The target was a FeoA-like domain-containing protein (ferrous iron transporter family) from Parvularculaceae.

Target sequence: MTDTITIRDLKRGEHASVTGFTDAQAPIVRELREIGFSEGDDIEVLALGAFGATPISVRLNRTIIALRGGEAAMIEVARR

Starting nanobody, numbered sequentially along the chain: DVQLQESGGGSVQAGGSLTLSCTASGLSSKYTDSGWYRQAPGKERELIATIEDDGRINYKDSVQGRFIITRDNTGDNTKSTVTLQMNRLKPEDTAVYYCNTYDYPNLEDTWGQGTRVTVSS

A model of the two together, with the target as the first chain:
């Protein structure tokens, strides 16, 4: 059985592959795909945020992207 | 669409307490951030407290230890009540306080109408 987790569940330094999106029909998912997230992509969590916003910095391919916690919760992953 | 109803403002002497309430309806899911902002006369609106979609709470230093944010959602996550307990109020806390909710799935940023808080010395 596949254990469904999101980028929000990852610790700093963890690697994972994108498996899908929590609410695939939602407008936010279109935005995330336009940023570059796709099923099969590898990501690495680089940093976790601090007060005022909780941006999670991830490496997506050769790009560093900052996600709010709620955005990260939309991106389903499998740990590697 | 998200709609917000704020209440609880008013006047109080320094050292007193007030509780602000904000009821959000029309939420699409649990993936929402909620927060309180305030705007004193002649100043920019400032963020003072947040509660993130996963329950993580953050406070501005000037209110840390005096203000308490809480949130209760209905079981289907279509309604939420966000509360700001304000203790040991100071004259510099005088401002219009605004409730804010951000609904991540729909990218919907919603603001309350504002409630005035006046703290007398």
């Amino acid at each position: 059985m596949t254990d469904t987790i999101t980028i929000r569940d990852l610790k700093r330094g963890e690697h994972a592959s994108v498996t899908g999106f929590t609410d695939a029909q939602a407008p936010i998912v279109r935005e995330l795909r336009e940023i570059g997230f796709s099923e099969g992509d590898d990501i690495e969590v680089l940093a976790l945020g601090a007060f005022g916003a909780t941006p999670i910095s991830v490496r997506l391919n050769r790009t560093i992207i900052a996600l709010r916690g709620g955005e990260a919760a939309m991106i389903e992953v499998a740990r590697r | 669409d998200v709609q917000l109803q704020e209440s609880g403002g008013g006047s109080v002497q320094a050292g007193g307490s007030l509780t602000l309430s904000c009821t959000a309806s029309g939420l699409s899911s649990k993936y929402t951030d909620s927060g309180w902002y305030r705007q004193a006369p002649g100043k920019e609106r400032e963020l003072i407290a947040t509660i993130e979609d996963d329950g993580r709470i953050n406070y501005k230093d000037s209110v840390q230890g005096r203000f308490i944010i809480t949130r209760d959602n209905t079981g289907d996550n279509t309604k939420s009540t966000v509360t700001l307990q304000m203790n040991r109020l100071k004259p510099e806390d005088t401002a219009v306080y605004y409730c804010n909710t951000y609904d991540y799935p729909n990218l919907e940023d919603t603001w309350g109408q504002g409630t005035r808080v006046t703290v007398s010395s």

All structures and effects on binding described here were computed, and none was measured.

## Variant 1: D53W/N106T/D109E

In the starting binder, D53 in CDR2 formed a salt bridge with target R8. In CDR3, N106 grazed target P27 and D109 had no steady contact.

Predicted binding was improved, and this variant became the incumbent. The pose shifted, and W53 packed on target G70, A73 and M74 and hydrogen-bonded to the G70 backbone, while binder D54 also lost its bridge to R8. Neither T106 nor E109 made steady contact, so the indole covering a nonpolar helical patch was the likeliest cause, though it was not tested alone.

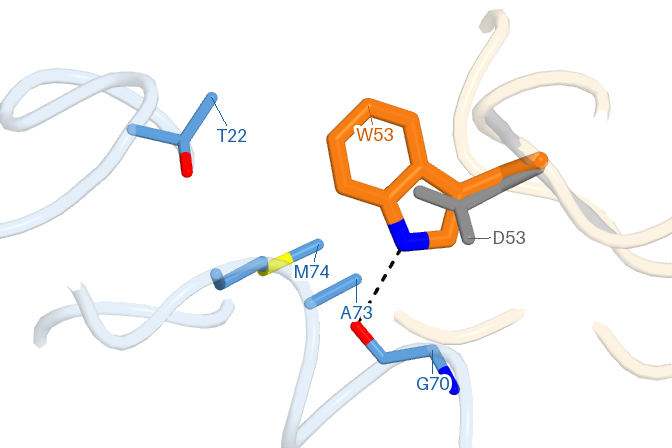
D53W beside target T22, G70, A73 and M74, with the old binder laid onto the new pose; the old side chain is gray, the new one orange and target residues blue. These views use one predicted model apiece and draw its polar contacts as dashes; only those that persist from model to model count as bonds in the text.

## Variant 2: E52M/D54R/Y102W

Binder E52 in CDR2 formed a salt bridge with target R8 and packed on G69. Binder D54 brushed target A73, and Y102 in CDR3 lay against target R68.

Predicted binding was sharply reduced, and no reliable pose emerged. Removing two acids and adding an arginine near target R8 may have turned attraction into repulsion.

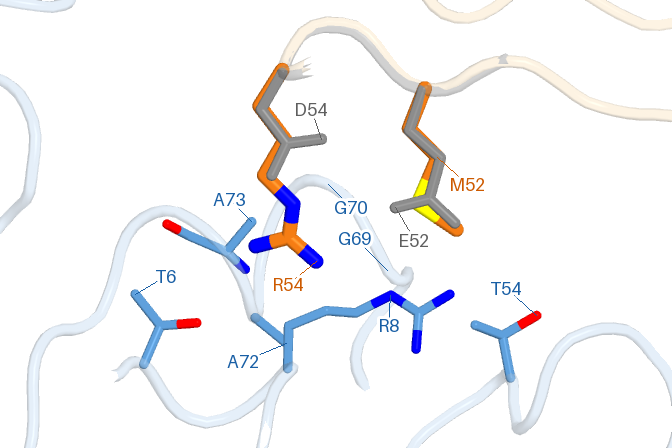
E52M and D54R near target R8, G69, G70 and A73, with the variant laid onto the earlier pose.

## Variant 3: S28I/P105M

Neither binder S28 in CDR1 nor P105 in CDR3 held a steady target contact in the incumbent.

The pair improved predicted binding and was carried forward as the new incumbent. M105 packed on target A26 and P27, while the new isoleucine made no steady contact. Binder Y104 gained a backbone-to-backbone hydrogen bond with target I28 and packing on M74. Methionine probably supplied nonpolar contact and let the loop settle, although the replacements were not separated.

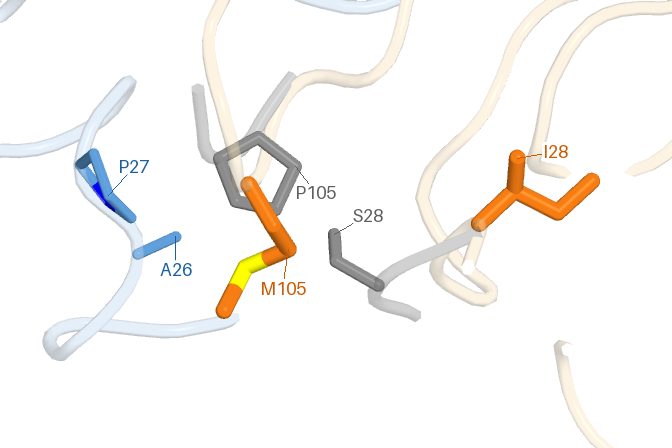
P105M and S28I with target A26 and P27, the old binder laid onto the new pose.

## Variant 4: R56W/Y104L

Binder R56 in CDR2 formed a salt bridge with target D9 and packed on R8 despite their like charges. Besides its backbone bond, binder Y104 packed on target I28, R68, G70, E71 and M74.

Predicted binding was greatly reduced. W56 still lay on R8 but could not pair with D9. L104 kept the backbone bond but lost R68 and E71, suggesting that leucine was too short to span the site.

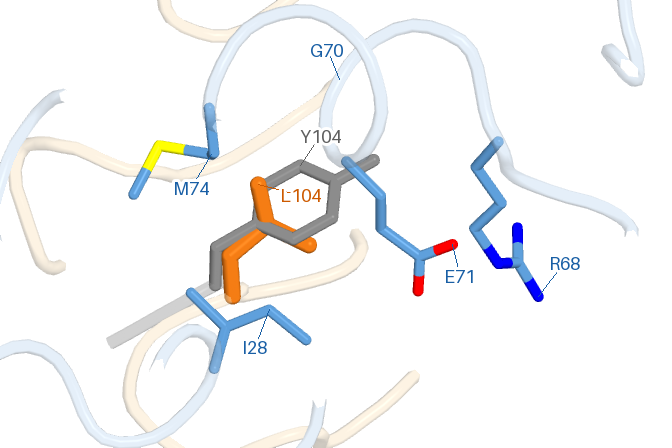
Y104L among target I28, R68, G70, E71 and M74.

## Variant 5: D54L/R56M/Y104L

Binder D54 had only grazed target A73, whereas R56 engaged target R8 and D9, and Y104 lay between the helices bearing target I28 and G70.

Here too, predicted binding was much reduced. L54 added no packing, M56 only brushed R8, and L104 retained just I28 and G70. Both this variant and the last gave up the D9 bridge and the aromatic ring, so either loss could have been responsible.

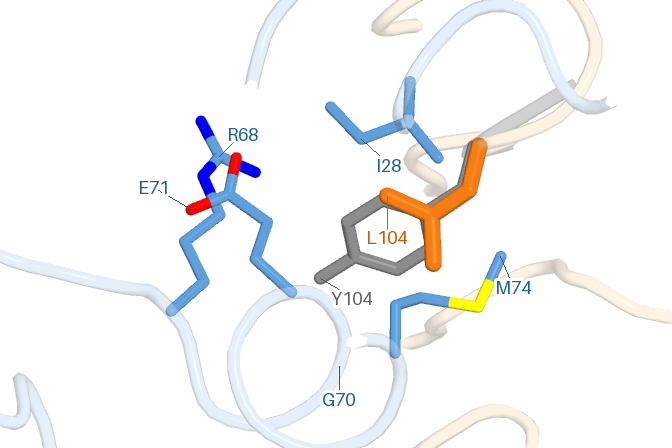
Y104L with target I28, R68, G70, E71 and M74.

## Variant 6: Y104F/M105P

Binder Y104 was hydrogen-bonded through its backbone to target I28, and M105 rested on target A26 and P27.

Removing the hydroxyl and restoring proline reduced predicted binding substantially. F104 kept most of the packing but lost M74 and the backbone bond, and P105 made only glancing contacts. Proline may have constrained the loop unfavorably, but the missing hydroxyl could also have mattered.

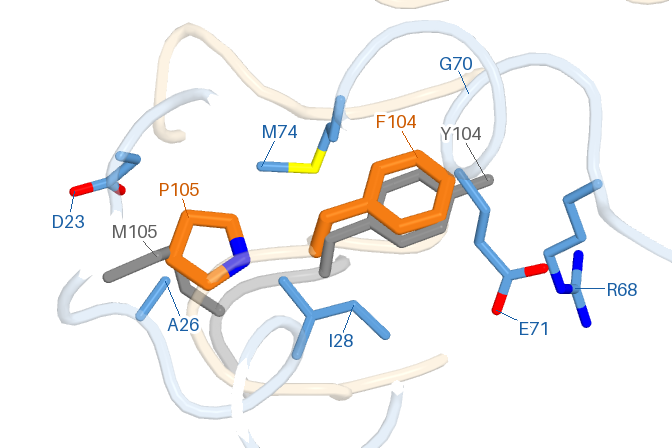
Y104F and M105P near target A26, I28, R68, G70, E71 and M74.

## Variant 7: T50V/Y59F

In CDR2, binder T50 packed on target F51, a loop residue that Y59 only skimmed.

Predicted binding was reduced. Both new side chains met F51 much as before, while binder Y104 lost its backbone bond to target I28. Each replacement removed a hydroxyl, but the local contacts did not explain the result.

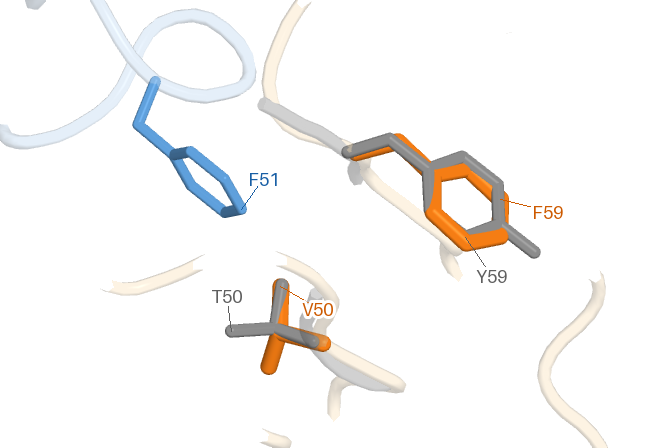
T50V and Y59F beside target F51.

## Variant 8: Y31D/Y102H/L107W

Binder Y31 in CDR1 hydrogen-bonded to target D23 and packed on D23 and M74. In CDR3, Y102 lay on target R68, and L107 on target P27, I28 and E31.

The result was a large reduction in predicted binding, with no dependable pose. An aspartate may have been repelled by D23, and tryptophan may have crowded the leucine's site.

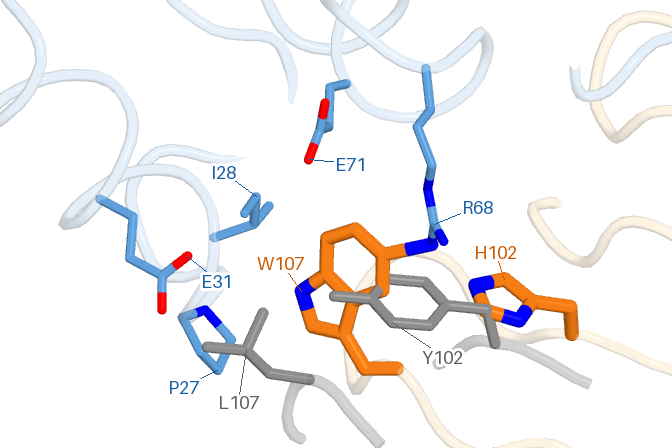
L107W and Y102H with target P27, I28, E31, R68 and E71.

## Variant 9: Y104L/L107A

Binder Y104 and L107 both packed on target I28, with the tyrosine extending to R68 and the leucine to P27 and E31.

Predicted binding was heavily reduced. L104 lost R68 and the backbone bond, and A107 had no steady contact. A new hydrogen bond from binder N58 to target R8 apparently could not offset the thinner packing around I28.

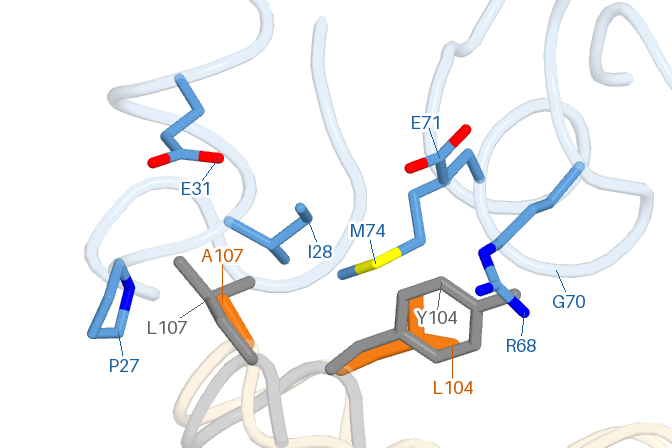
Y104L and L107A with target P27, I28, E31, R68, G70, E71 and M74.

## Variant 10: Y102E/Y104I

Both binder tyrosines packed on target R68, and Y104 also covered target I28, G70, E71 and M74.

Predicted binding was reduced by a wide margin, and the pose was uncertain. Glutamate could in principle pair with R68, but that possibility did not appear to compensate for losing two flat rings.

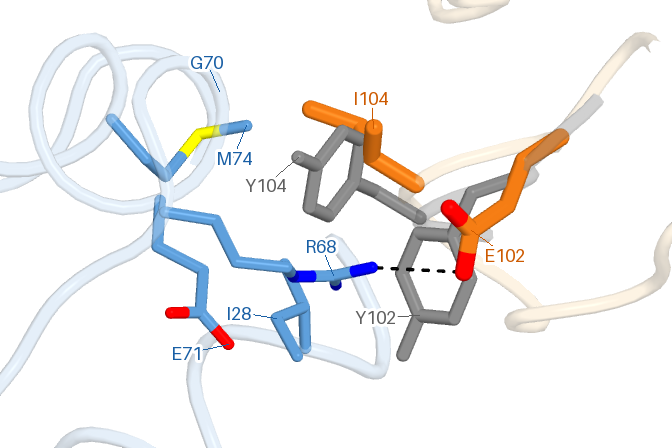
Y104I and Y102E near target I28, R68, G70, E71 and M74.

## Variant 11: D33N/T50S/L107F

Binder D33 in CDR1 grazed target G70, T50 packed on target F51, and L107 covered target P27, I28 and E31.

These replacements reduced predicted binding. N33 had no steady contact, S50 only brushed F51, and F107 lost P27. Binder K60 also left F51 and Y104 lost its backbone bond, suggesting a looser fit in several places.

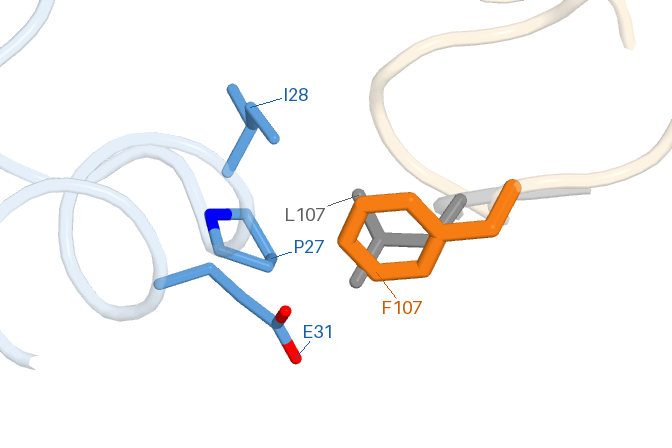
L107F against target P27, I28 and E31.

## Variant 12: T50S/R56G

Binder T50 sat against target F51, while R56 packed on target R8 and paired with D9.

Predicted binding was strongly reduced. S50 kept its F51 packing this time, but G56 lost the bridge and scarcely reached R8. Because T50S also appeared in the milder loss of variant 11, the missing arginine was the likelier cause.

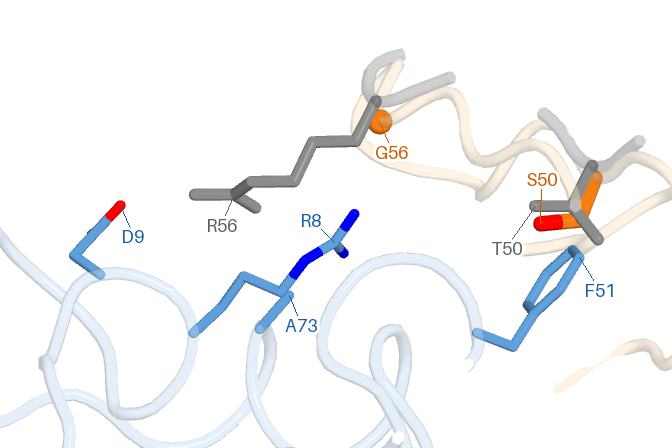
R56G and T50S with target R8, D9, F51 and A73.

## Variant 13: T50M/Y104N

Binder T50 contacted target F51, and Y104 spanned the surface from target I28 to R68.

A steep reduction in predicted binding followed. M50 still packed on F51. N104 hydrogen-bonded to the target E71 backbone and touched G70, but lost I28, R68 and M74. One polar bond was probably a poor exchange for the ring's broad coverage.

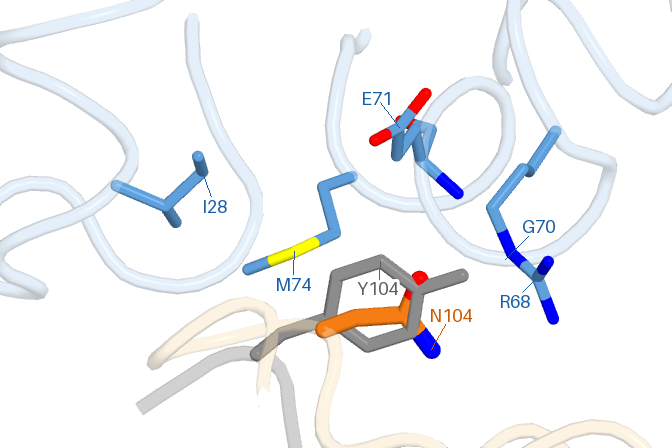
Y104N among target I28, R68, G70, E71 and M74.

## Variant 14: Y31E/Y104I

Binder Y31 hydrogen-bonded to target D23 and shared target M74 with Y104.

Predicted binding was markedly reduced, leaving no trustworthy pose. The likely problems were an acid placed near D23 and a short, branched side chain where the Y104 ring had lain.

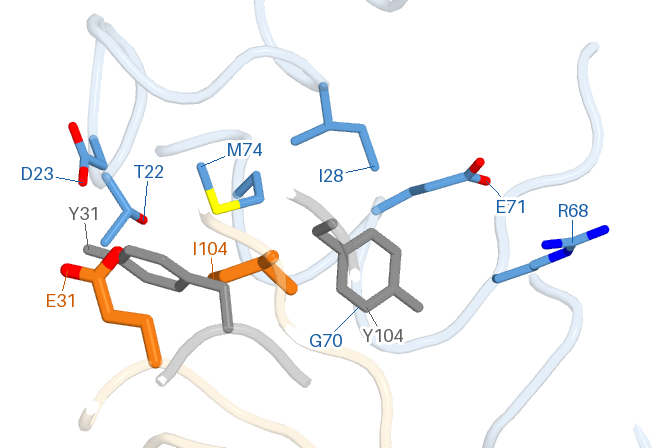
Y104I and Y31E near target D23, I28, R68, G70, E71 and M74.

## Variant 15: Y59W/Y102M/Y104K

Binder Y59 lightly touched target F51, Y102 packed on target R68, and Y104 covered R68 and the neighboring helical surface.

Predicted binding was severely reduced, and the binder could not be placed reliably. Lysine would bring a positive charge near R68 and cover I28 and M74 poorly, though its share of the loss was unresolved.

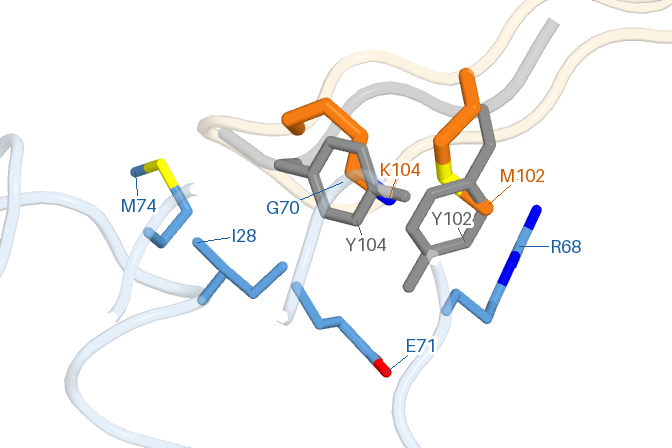
Y104K and Y102M with target I28, R68, G70, E71 and M74.

## Variant 16: E52N/Y102W

Binder E52 paired with target R8 and packed on G69, while Y102 rested on target R68.

This pair greatly reduced predicted binding. W102 kept the R68 contact, but the shorter, neutral N52 only grazed R8, G69 and G70. The lost salt bridge was a plausible cause. However, variant 2 also carried Y102W, and the Y104 backbone bond disappeared here, so tryptophan could have disturbed CDR3.

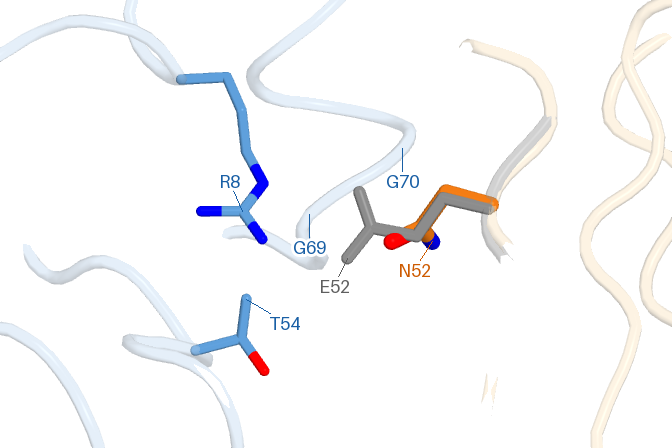
E52N near target R8, T54, G69 and G70.

## Variant 17: Y31E/T50L/W53V

Binder Y31 engaged target D23 and M74, T50 met target F51, and W53 covered target G70, A73 and M74.

Predicted binding was far reduced from the incumbent's. L50 kept F51, but the new glutamate made no steady contact and V53 only skimmed G70. Binder D33 and E109 gained salt bridges to target R68, while R56 lost its bridge to D9. The new ion pairs apparently could not replace two aromatic groups around M74.

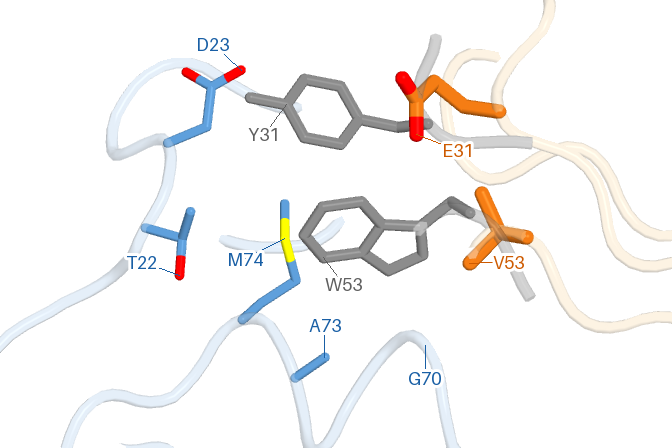
W53V and Y31E with target T22, D23, G70, A73 and M74.

## Variant 18: R56Q/Y104F/L107D

Binder R56 paired with target D9, Y104 formed the backbone bond to target I28, and L107 packed on target P27, I28 and E31.

Predicted binding was again sharply reduced. F104 kept all the tyrosine's packing but lost the backbone bond, even with M105 present. Q56 lost D9, and D107 had no steady contact, probably because an acid suited neither the nonpolar patch nor target E31.

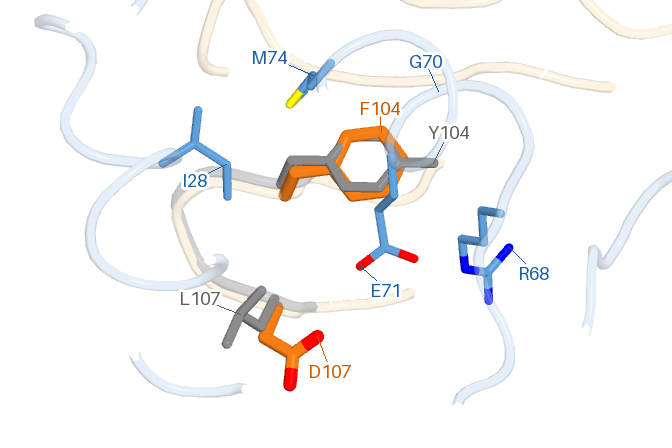
Y104F and L107D with target I28, R68, G70, E71 and M74, the old binder laid onto the new pose.

## Variant 19: R56Y/Y102F/M105F

Binder R56 engaged target R8 and D9, Y102 lay on target R68, and M105 packed on target A26 and P27.

The reduction in predicted binding was large. Y56 kept R8 but lost D9, F102 only brushed R68, and F105 preserved the methionine's contacts. Binder Y104 lost its backbone bond as well. The missing D9 bridge, common to every replacement at 56, probably contributed.

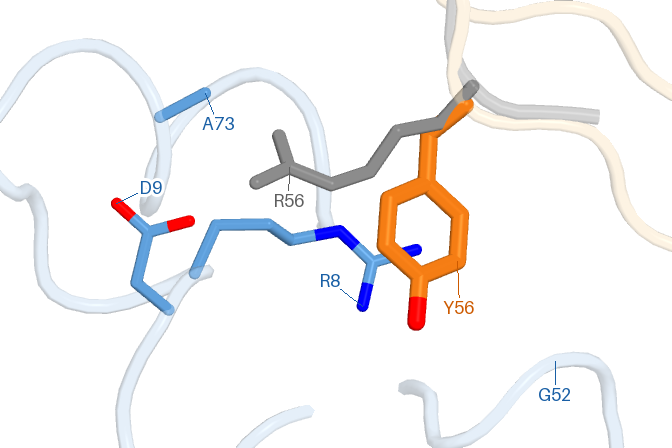
R56Y beside target R8, D9, G52 and A73.

## The final design

Variant 3 was the best overall, carrying S28I/D53W/P105M/N106T/D109E. Its predicted binding was greatly improved over the start, and its interface was modelled with moderate confidence.

Final sequence: DVQLQESGGGSVQAGGSLTLSCTASGLISKYTDSGWYRQAPGKERELIATIEWDGRINYKDSVQGRFIITRDNTGDNTKSTVTLQMNRLKPEDTAVYYCNTYDYMTLEETWGQGTRVTVSS

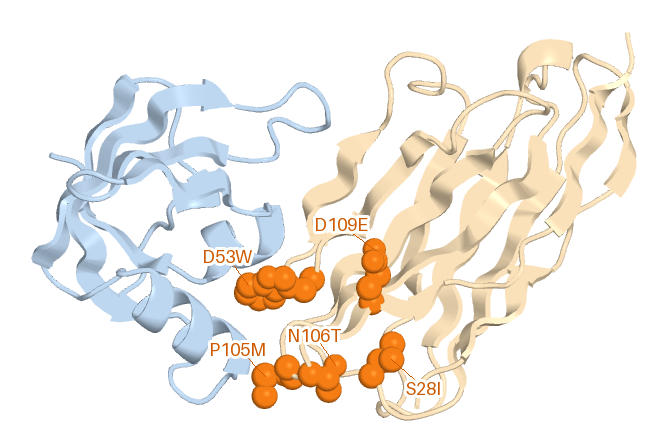
The final complex, with the target pale blue, the binder pale orange and side chains that differ from the start as orange spheres.

## What the target wants

No replacement was tested alone, so these preferences remain inferences. The predictions favored aromatic cover around target G70 and M74: tyrosine at binder 104, with its backbone bonded to target I28, tryptophan at 53, and tyrosine at 31 reaching target D23. They also favored methionine at 105 and leucine at 107 over the target's A26–I28 stretch, and tyrosine at 102 against target R68.

The preferred charges were glutamate at binder 52 for target R8 and arginine at 56 for target D9. Target F51 was covered by binder L47, T50, N58 and K60, and no variant that replaced T50 did better.

The predictions argued against acids at binder 31 or 107, nonaromatic residues at 104, and giving up either salt bridge. Even phenylalanine at 104 appeared only in much weaker variants, so the modelled interface favored keeping the whole tyrosine.